Substitutions in a nanobody against a response regulator domain

The target was a response regulatory domain-containing protein from the Cyanobacteriota/Melainabacteria group. All structures and binding outcomes described here came from computer prediction, and none was measured.

Target sequence: MASILIIDDSAVQRVILRKILEKEGHDIIGDSSSGQDAIKLYKETKPDIVILDIVLYDANGIAILDELMNYDKQANVIMCSCTALRNVIAESIQLGAKGFMVKPVKSHLLLKTINKIMETNKSINESKNIS

Starting nanobody: QVQLQESGGGLVQAGGSLRLSCAASGTIDMIIYEGWYRQAPGKERELVASINGLGIIDYADSVKGRFTISRDNAKNTVYLQMNSLKPEDTAVYYCAVRPLRGGVLIPSELYWGQGTQVTVSS

Predicted complex (target, then binder):
């Protein structure tokens, strides 16, 4: 189970994501159509995962990713895009994204990605407990 | 499924050259990262050379000036030209890639080849 913040300016996409994730027991603790709201919502909701659209009406999702990673080095951001552009994918990884998905989102692949991220979080917590 | 086929390893005298190849096949939309790693007996696997999706190349300090990584995107193949080989270059060399598959990339998941032995005799 993960707490999830969705930033995507498509109402249809937000509904699709919510349906997939809630069916699997994940908690959508915030959603917004505004990239400019992303940092504020991240601070307020402290999500396990952010699902972030690359193209937003008011912002560049790559720039938002950079801001999130600068605010919280441990932020887990999954980028979503309508297109598979090599440079965009590579920049997302370079900035610290933990996943990248091309729309339309396939439910089993989204859920696999979330599970992988949550497994890594367990490993980090176990390392901290050893000190 | 992604399959990596490495080739070009073998035995060579110090000062010699080898060219490694790694061909990727299977269900791949594109490859975002290609890397060569090596593991000598009793040591941890280390990065030798890599190319990311922005075309940025990174080399381990121990191989700079001697090794050159390159890729052929049309063939999904990455190469490592190894010149001026030294006995300390002896290791199993592994190809690793980070693919976009089925519209998804998970950066923490590298796909590995089985490795090819490089032995440099003095």
């Amino acid at each position: 189970m993960a707490s999830i913040l969705i930033i995507d300016d498509s109402a249809v996409q937000r509904v699709i994501l919510r349906k997939i994730l809630e069916k699997e027991g994940h908690d959508i603790i915030g959603d917004s159509s505004s990239g400019q709201d992303a940092i504020k919502l991240y601070k307020e909701t402290k999500p396990d995962i952010v699902i972030l659209d690359i193209v937003l009406y008011d912002a560049n999702g790559i720039a938002i990713l950079d801001e999130l990673m600068n605010y919280d080095k441990q932020a887990n951001v999954i980028m979503c895009s309508c297109t598979a552009l090599r440079n965009v994918i590579a920049e997302s990884i370079q900035l610290g994204a933990k996943g990248f998905m091309v729309k339309p989102v396939k439910s089993h692949l989204l859920l696999k990605t979330i599970n992988k991220i949550m497994e890594t979080n367990k490993s980090i917590n176990e390392s901290k407990n050893i000190s | 499924q992604v399959q990596l086929q490495e080739s070009g390893g073998g035995l060579v005298q110090a000062g010699g050259s080898l060219r490694l190849s790694c061909a990727a096949s299977g269900t791949i939309d594109m490859i975002i990262y290609e890397g060569w790693y090596r593991q000598a007996p009793g040591k941890e696997r280390e990065l030798v050379a890599s190319i990311n999706g922005l075309g940025i190349i990174d080399y381990a300090d121990s191989v700079k000036g001697r090794f050159t990584i390159s890729r052929d995107n049309a063939k999904n193949t990455v190469y490592l030209q190894m010149n001026s080989l030294k006995p300390e270059d002896t290791a199993v060399y592994y190809c690793a890639v980070r693919p976009l598959r089925g519209g998804v990339l998970i950066p923490s998941e590298l796909y590995w080849g089985q490795g090819t032995q490089v032995t440099v005799s003095s």

Residues are numbered sequentially along each chain, without an antibody numbering scheme. The nanobody lay across a target helix (R86 to Q94), a strand (G99 to V102) and a second helix carrying L109 and T113. In CDR1, M30 touched target A84 and R86, the I31 backbone hydrogen bonded to target R86, and I32 rested on target R86, I89 and A90. In CDR2, N52 hydrogen bonded to target Q94, and L54 met target N87 and A90. Framework R71 sat near the like-charged target R86.

CDR3 ran along the strand, with G103 and L105 making backbone hydrogen bonds to target V102 and F100. Its side chains covered the surrounding surface: L100 on target I89, V104 on target M101 and L109, L105 on target I93, I106 on target T113, and P107 on target I93 and K98. Each mutant was made from, and compared with, the best nanobody so far, called the template.

D29G/M30I, in CDR1, was predicted to be strongly deleterious, and the template was kept. Binder D29 had no stable contact, whereas M30 had lain against target A84 and R86. The mutant could not be placed reliably on the target. Glycine may have loosened the loop, or branched isoleucine may have fitted less well than flexible methionine.

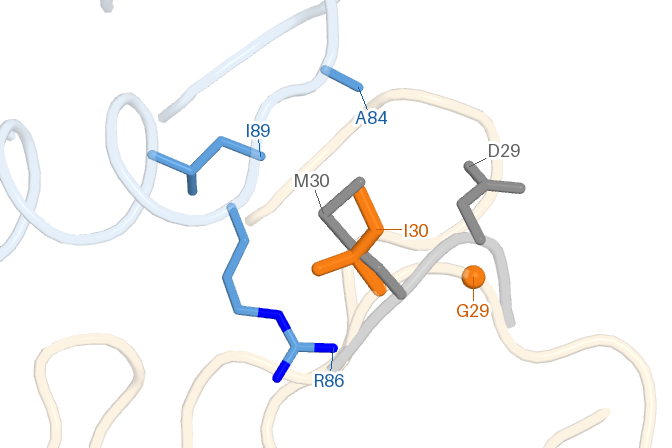
D29G/M30I is shown near target A84, R86 and I89, with old side chains in gray, new ones in orange and target residues in blue. These views use one predicted model apiece and draw its polar contacts as dashes; the discussion ignores those that don't recur across predictions.

R98S, in CDR3, was computed to be favorable and became the template. The arginine had only grazed target I93, and serine made no lasting contact. Elsewhere, binder I106 gained target K112 and K116, L54 reached target Q94, and I32 lost target R86. Removing a long, positive side chain perhaps let the loops settle differently against this lysine-rich surface.

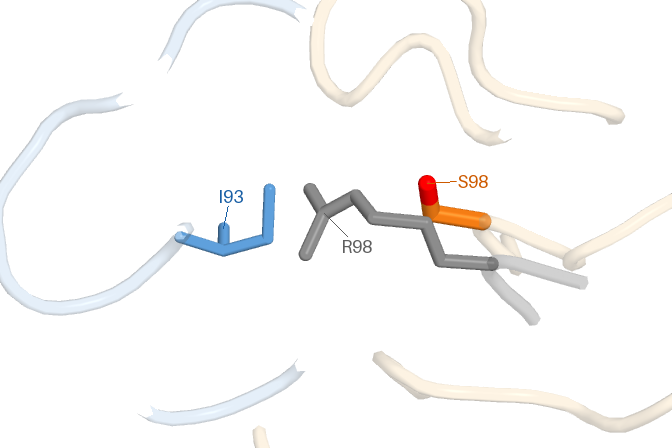
R98S is shown with target I93.

The pair L54R/L105S was predicted to be highly deleterious and was dropped. In CDR2, arginine still lay along the first helix, touching target N87, A90 and E91 in place of A90, E91 and Q94, but formed no salt bridge. In CDR3, serine kept the backbone bond to target F100 but lost the contact with target I93. That lost hydrophobic packing was a plausible cause, although the substitutions were not separated.

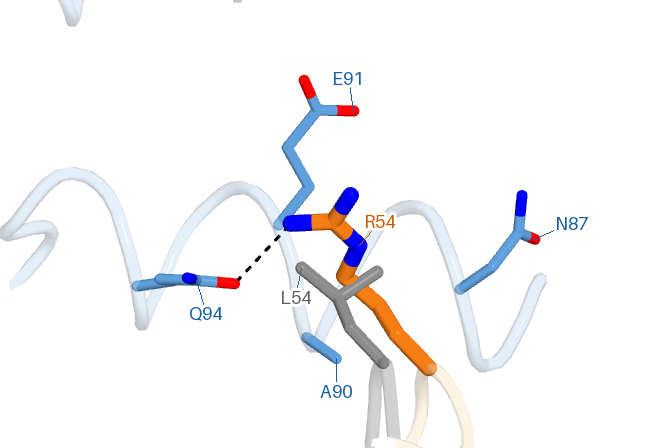
L54R is shown with target N87, A90, E91 and Q94.

For I31W/G103Y, the computed outcome was very unfavorable, leaving the template unchanged. Both binder positions had worked through their backbones, I31 with target R86 and G103 with target V102. No dependable binding mode emerged with the aromatic residues. Either ring could have crowded the interface, and replacing glycine could also have restricted the shape of CDR3.

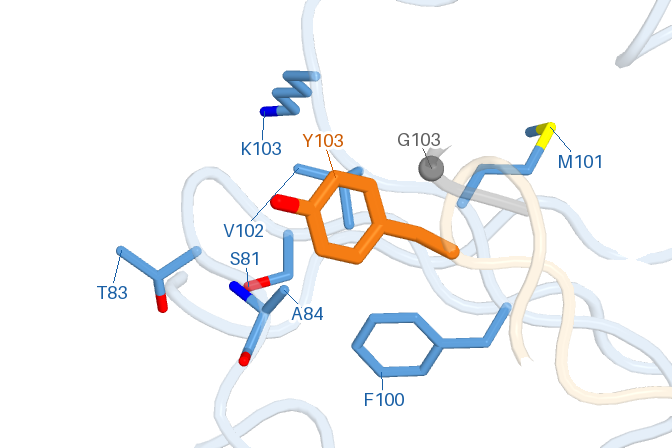
G103Y is superimposed on the earlier pose near target F100, M101 and V102.

L105E was predicted to be strongly deleterious and was discarded. Binder L105 had combined packing on target I93 with a backbone bond to target F100, and the glutamate mutant had no well-defined position on the target. A carboxylate is costly to strip of water, which probably made it a poor replacement in this hydrophobic setting.

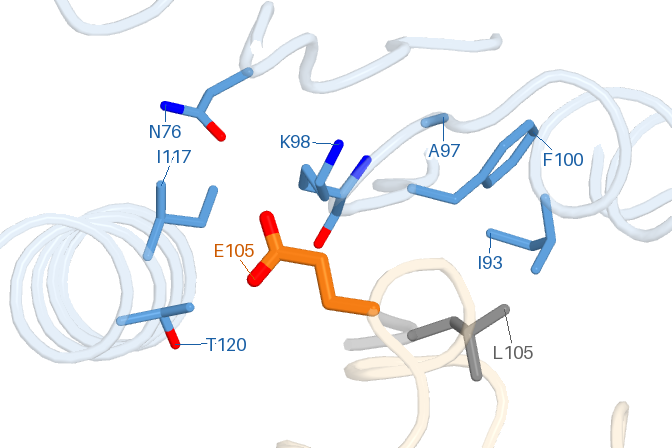
L105E is superimposed on the earlier pose near target I93, K98 and F100.

L54M/P107A was predicted to be beneficial, and both substitutions entered the template. Methionine in CDR2 touched target N87, A90 and E91, trading away the contact with target Q94. Alanine in CDR3 kept proline's contacts with target I93 and K98 and added a backbone hydrogen bond to K98. Binder I32 also regained target R86. Unlike proline, alanine has an amide hydrogen to donate, so it may have extended the pairing along the strand, though this mutant could not apportion the gain.

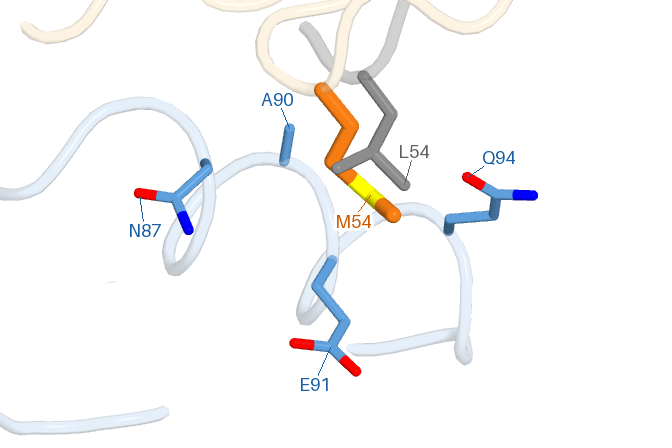
L54M is shown with target N87, A90, E91 and Q94.

Calculation found I106D unfavorable, so the template stood. Isoleucine in CDR3 had spread across target K112, T113 and K116, while aspartate made only a salt bridge to K116. Binder N73 picked up target R86, and L100 picked up target V102. Lysines offer long hydrocarbon stems as well as charge, and covering those stems was apparently worth more than an exposed ion pair.

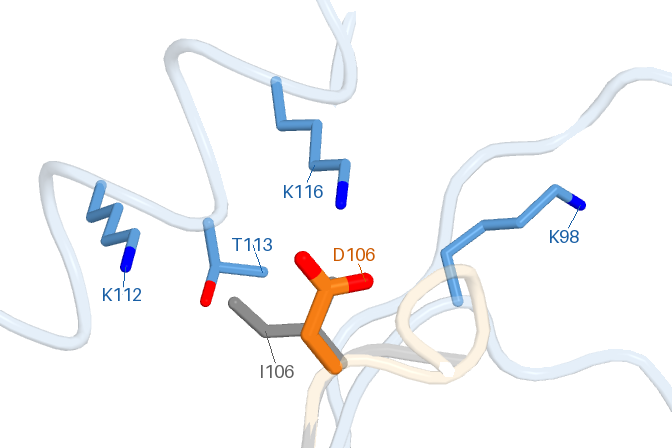
I106D is shown with target K98, K112, T113 and K116.

L100V/L105M, both in CDR3, was predicted to be deleterious and was not retained. The shorter valine only brushed target I89, while methionine preserved both the packing on target I93 and the backbone bond to target F100. Binder R101 also came close to the like-charged target K112. Poorer packing or repulsion could explain the loss, but neither substitution could be blamed alone.

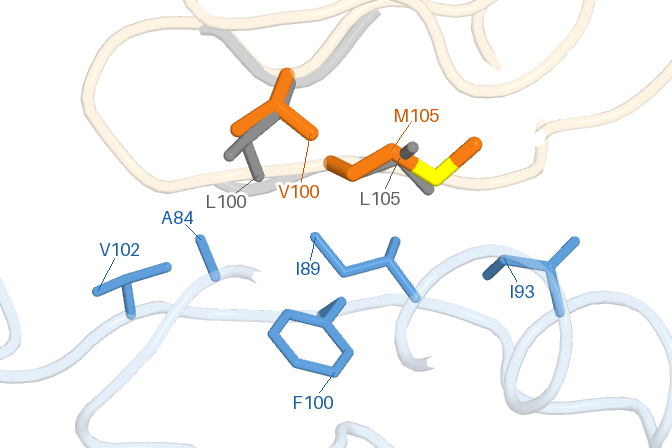
L100V/L105M is shown with target A84, I89, I93, F100 and V102.

The prediction for I31V was neutral, and the template kept isoleucine. Valine maintained the CDR1 backbone bond to target R86, and framework N73 gained contact with that arginine. Because the bond came from the main chain, trimming a methyl group would be expected to matter little.

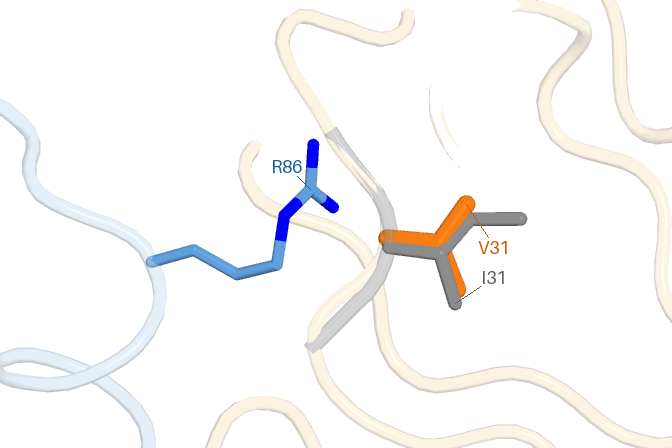
I31V is shown with target R86.

L105R was computed to be highly unfavorable and was set aside. Where binder leucine had packed against target I93 beside the bond to target F100, arginine yielded no credible complex. Since both charges had now failed here, the likely problem was placing a charged group against a nonpolar surface, whatever its sign.

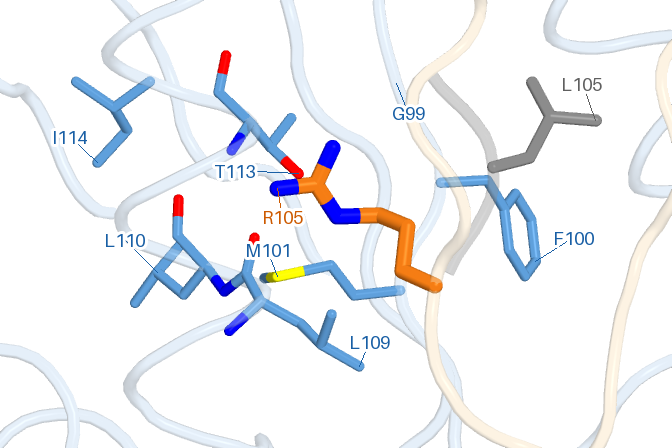
L105R is superimposed on the earlier pose near target G99, F100, M101 and T113.

E34Y, in CDR1, was predicted to be beneficial and joined the template. Neither glutamate nor tyrosine touched the target consistently, although framework N73 came to rest on target R86. The contacts did not readily explain the gain. Tyrosine might have supported the binding loops from within the nanobody.

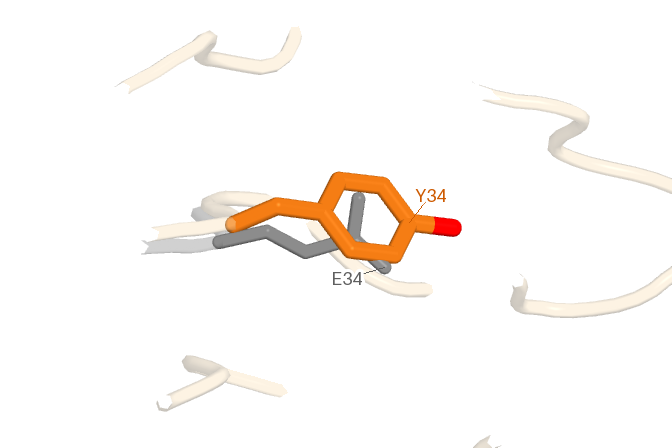
E34Y is shown, with no target residue near enough to be drawn.

The reversion A107P was predicted to be severely deleterious, so alanine stayed. Binder A107 had touched target I93 and K98 and hydrogen bonded to the K98 backbone, whereas the proline mutant found no reliable pose. This supported a role for the free amide at position 107. Earlier templates had bound with proline in the models, however, so the size of the penalty seemed to depend on the other substitutions.

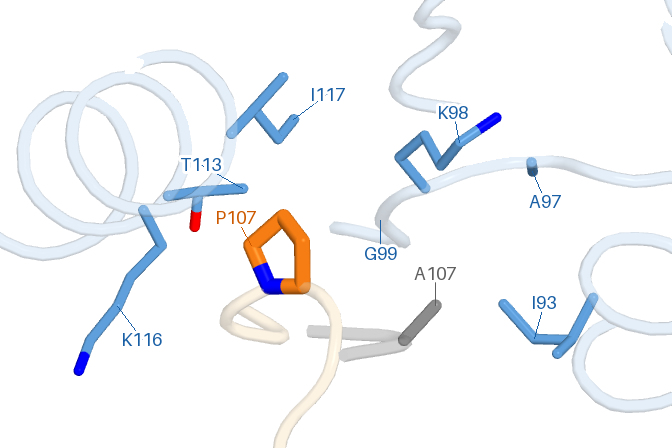
A107P is superimposed on the earlier pose near target I93, A97, K98 and G99.

With L100K, the computed effect was strongly unfavorable, and leucine was retained. In this template, binder L100 bridged target I89 and V102, but the lysine mutant could not be positioned with confidence. These aliphatic neighbors presumably offered nothing to compensate a partly buried charge.

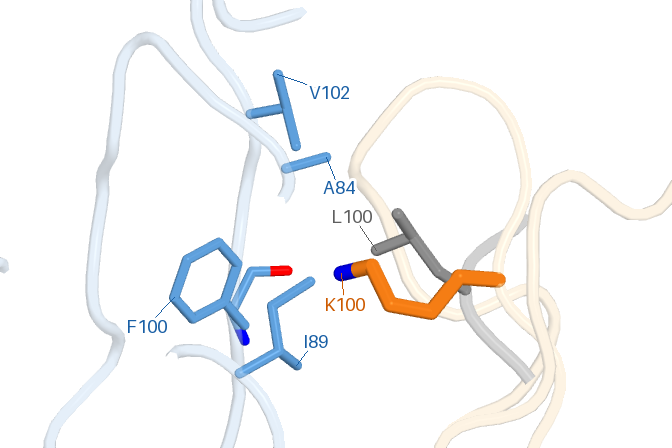
L100K is superimposed on the earlier pose near target A84, I89, F100 and V102.

L105Q was predicted to be highly deleterious and was not carried forward. The binder leucine's contacts with target I93 and F100 gave way to an uncertain binding mode. Glutamine is uncharged, so this result suggested that polarity alone was enough to disrupt the site.

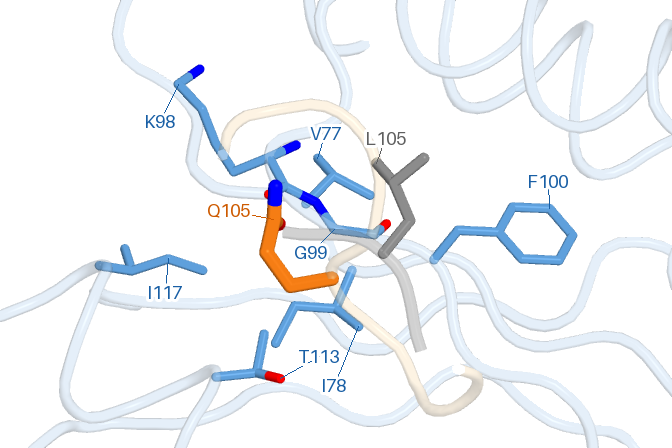
L105Q is superimposed on the earlier pose near target K98, G99, F100 and T113.

N52I/I106Q was computed to be very unfavorable, and the template remained. Isoleucine could not reproduce the hydrogen bond from CDR2 N52 to target Q94, and glutamine put a polar group where CDR3 I106 had covered target K112, T113 and K116. The mutant lacked a convincing pose, and either change could have been responsible.

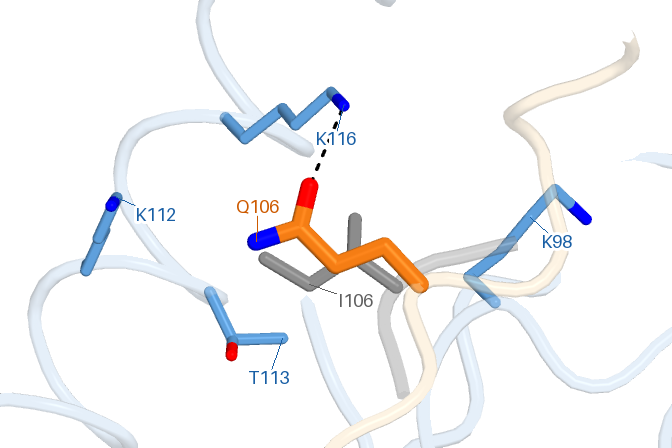
I106Q is shown with target K98, K112, T113 and K116.

Prediction marked L100Y as strongly deleterious, and it was rejected. The tyrosine in CDR3 kept target I89 but touched target A84 in place of V102. Its larger, flat ring probably suited the space between helix and strand less well than leucine did.

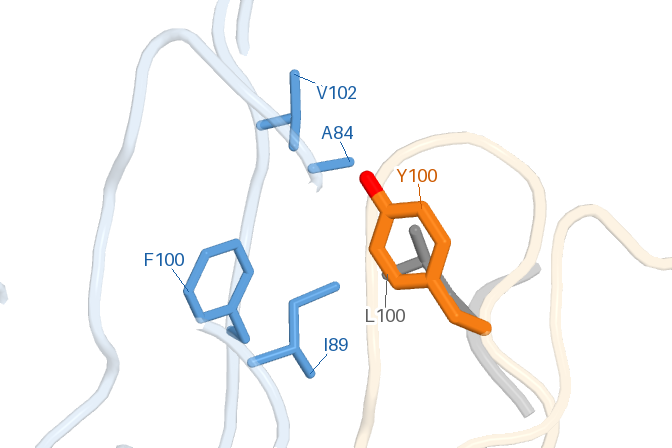
L100Y is shown with target A84, I89, F100 and V102.

I106E/E109D, in CDR3, was predicted to be severely deleterious and left the template as it was. Binder I106 had lain on target K112, T113 and K116, with E109 also against K116. Despite the nearby lysines, the more acidic mutant gave no trustworthy complex. This agreed with the aspartate result at position 106, although shortening E109 may have contributed.

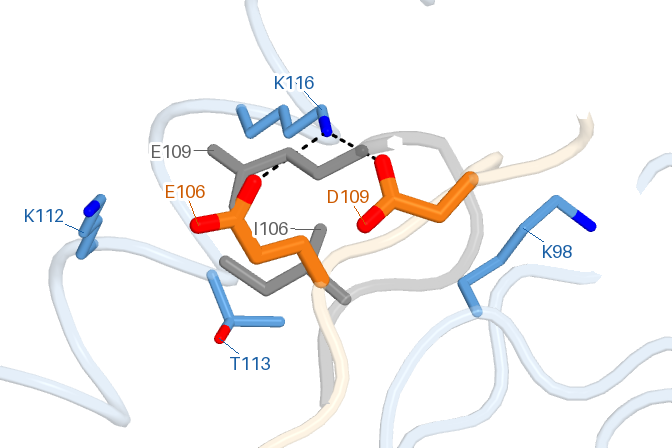
I106E/E109D is shown with target K98, K112, T113 and K116.

M54Y/G103I was computed to be highly unfavorable and was not adopted. Binder M54 had rested on target N87, A90 and E91, and G103 had paired with the target V102 backbone. The mutant's placement was unresolved. A rigid ring against the helix or a branched residue in the CDR3 glycine's place might each have interfered.

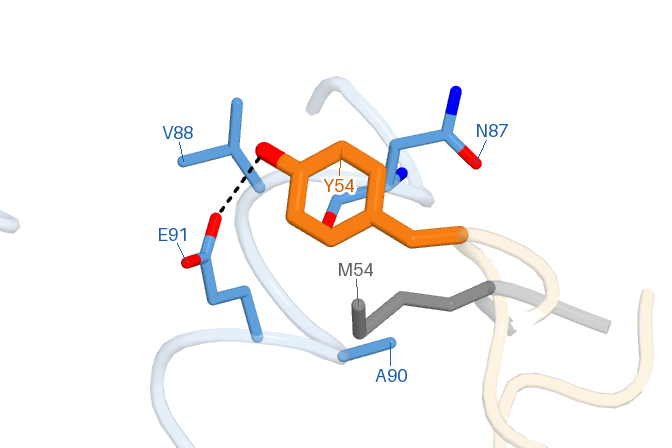
M54Y is shown with target N87, V88, A90 and E91.

The best design overall carried E34Y/L54M/R98S/P107A. It was predicted to bind far better than the starting nanobody, with a confidently modelled interface.

Final nanobody: QVQLQESGGGLVQAGGSLRLSCAASGTIDMIIYYGWYRQAPGKERELVASINGMGIIDYADSVKGRFTISRDNAKNTVYLQMNSLKPEDTAVYYCAVSPLRGGVLIASELYWGQGTQVTVSS

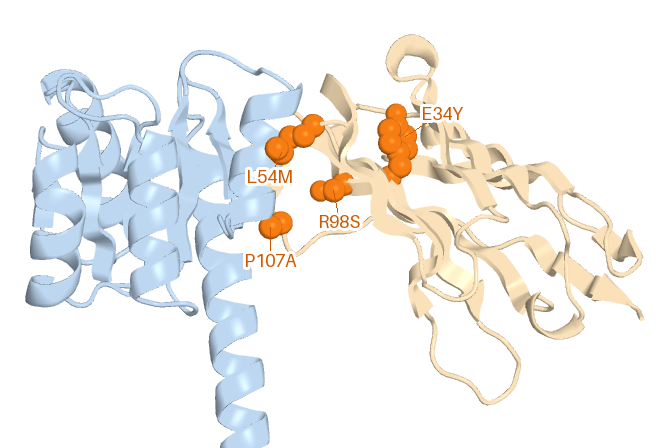
The final complex is shown with the target in pale blue, the binder in pale orange and the side chains that differ from the start as orange spheres.

For this target, the predictions favored a CDR3 that paired with the target backbone at V102, F100 and K98 through binder G103, L105 and A107. Around that pairing they favored aliphatic side chains: L100 between target I89 and V102, L105 on target I93, and I106 across target K112, T113 and K116. Binder V104, on target M101 and L109, was never varied. Along the first helix, the best model used binder M30 and I32 for packing, the backbone of isoleucine at 31 (valine served equally), N52 as a partner for target Q94, and methionine at 54. Serine at binder 98 and tyrosine at 34 were favored without steady contact.

The predictions argued against polar or charged residues at binder 105, lysine or tyrosine at 100, proline at 107, and trading the packing of I106 for a salt bridge. Bulky replacements for binder G103 also fared poorly, though they were tested only alongside other substitutions.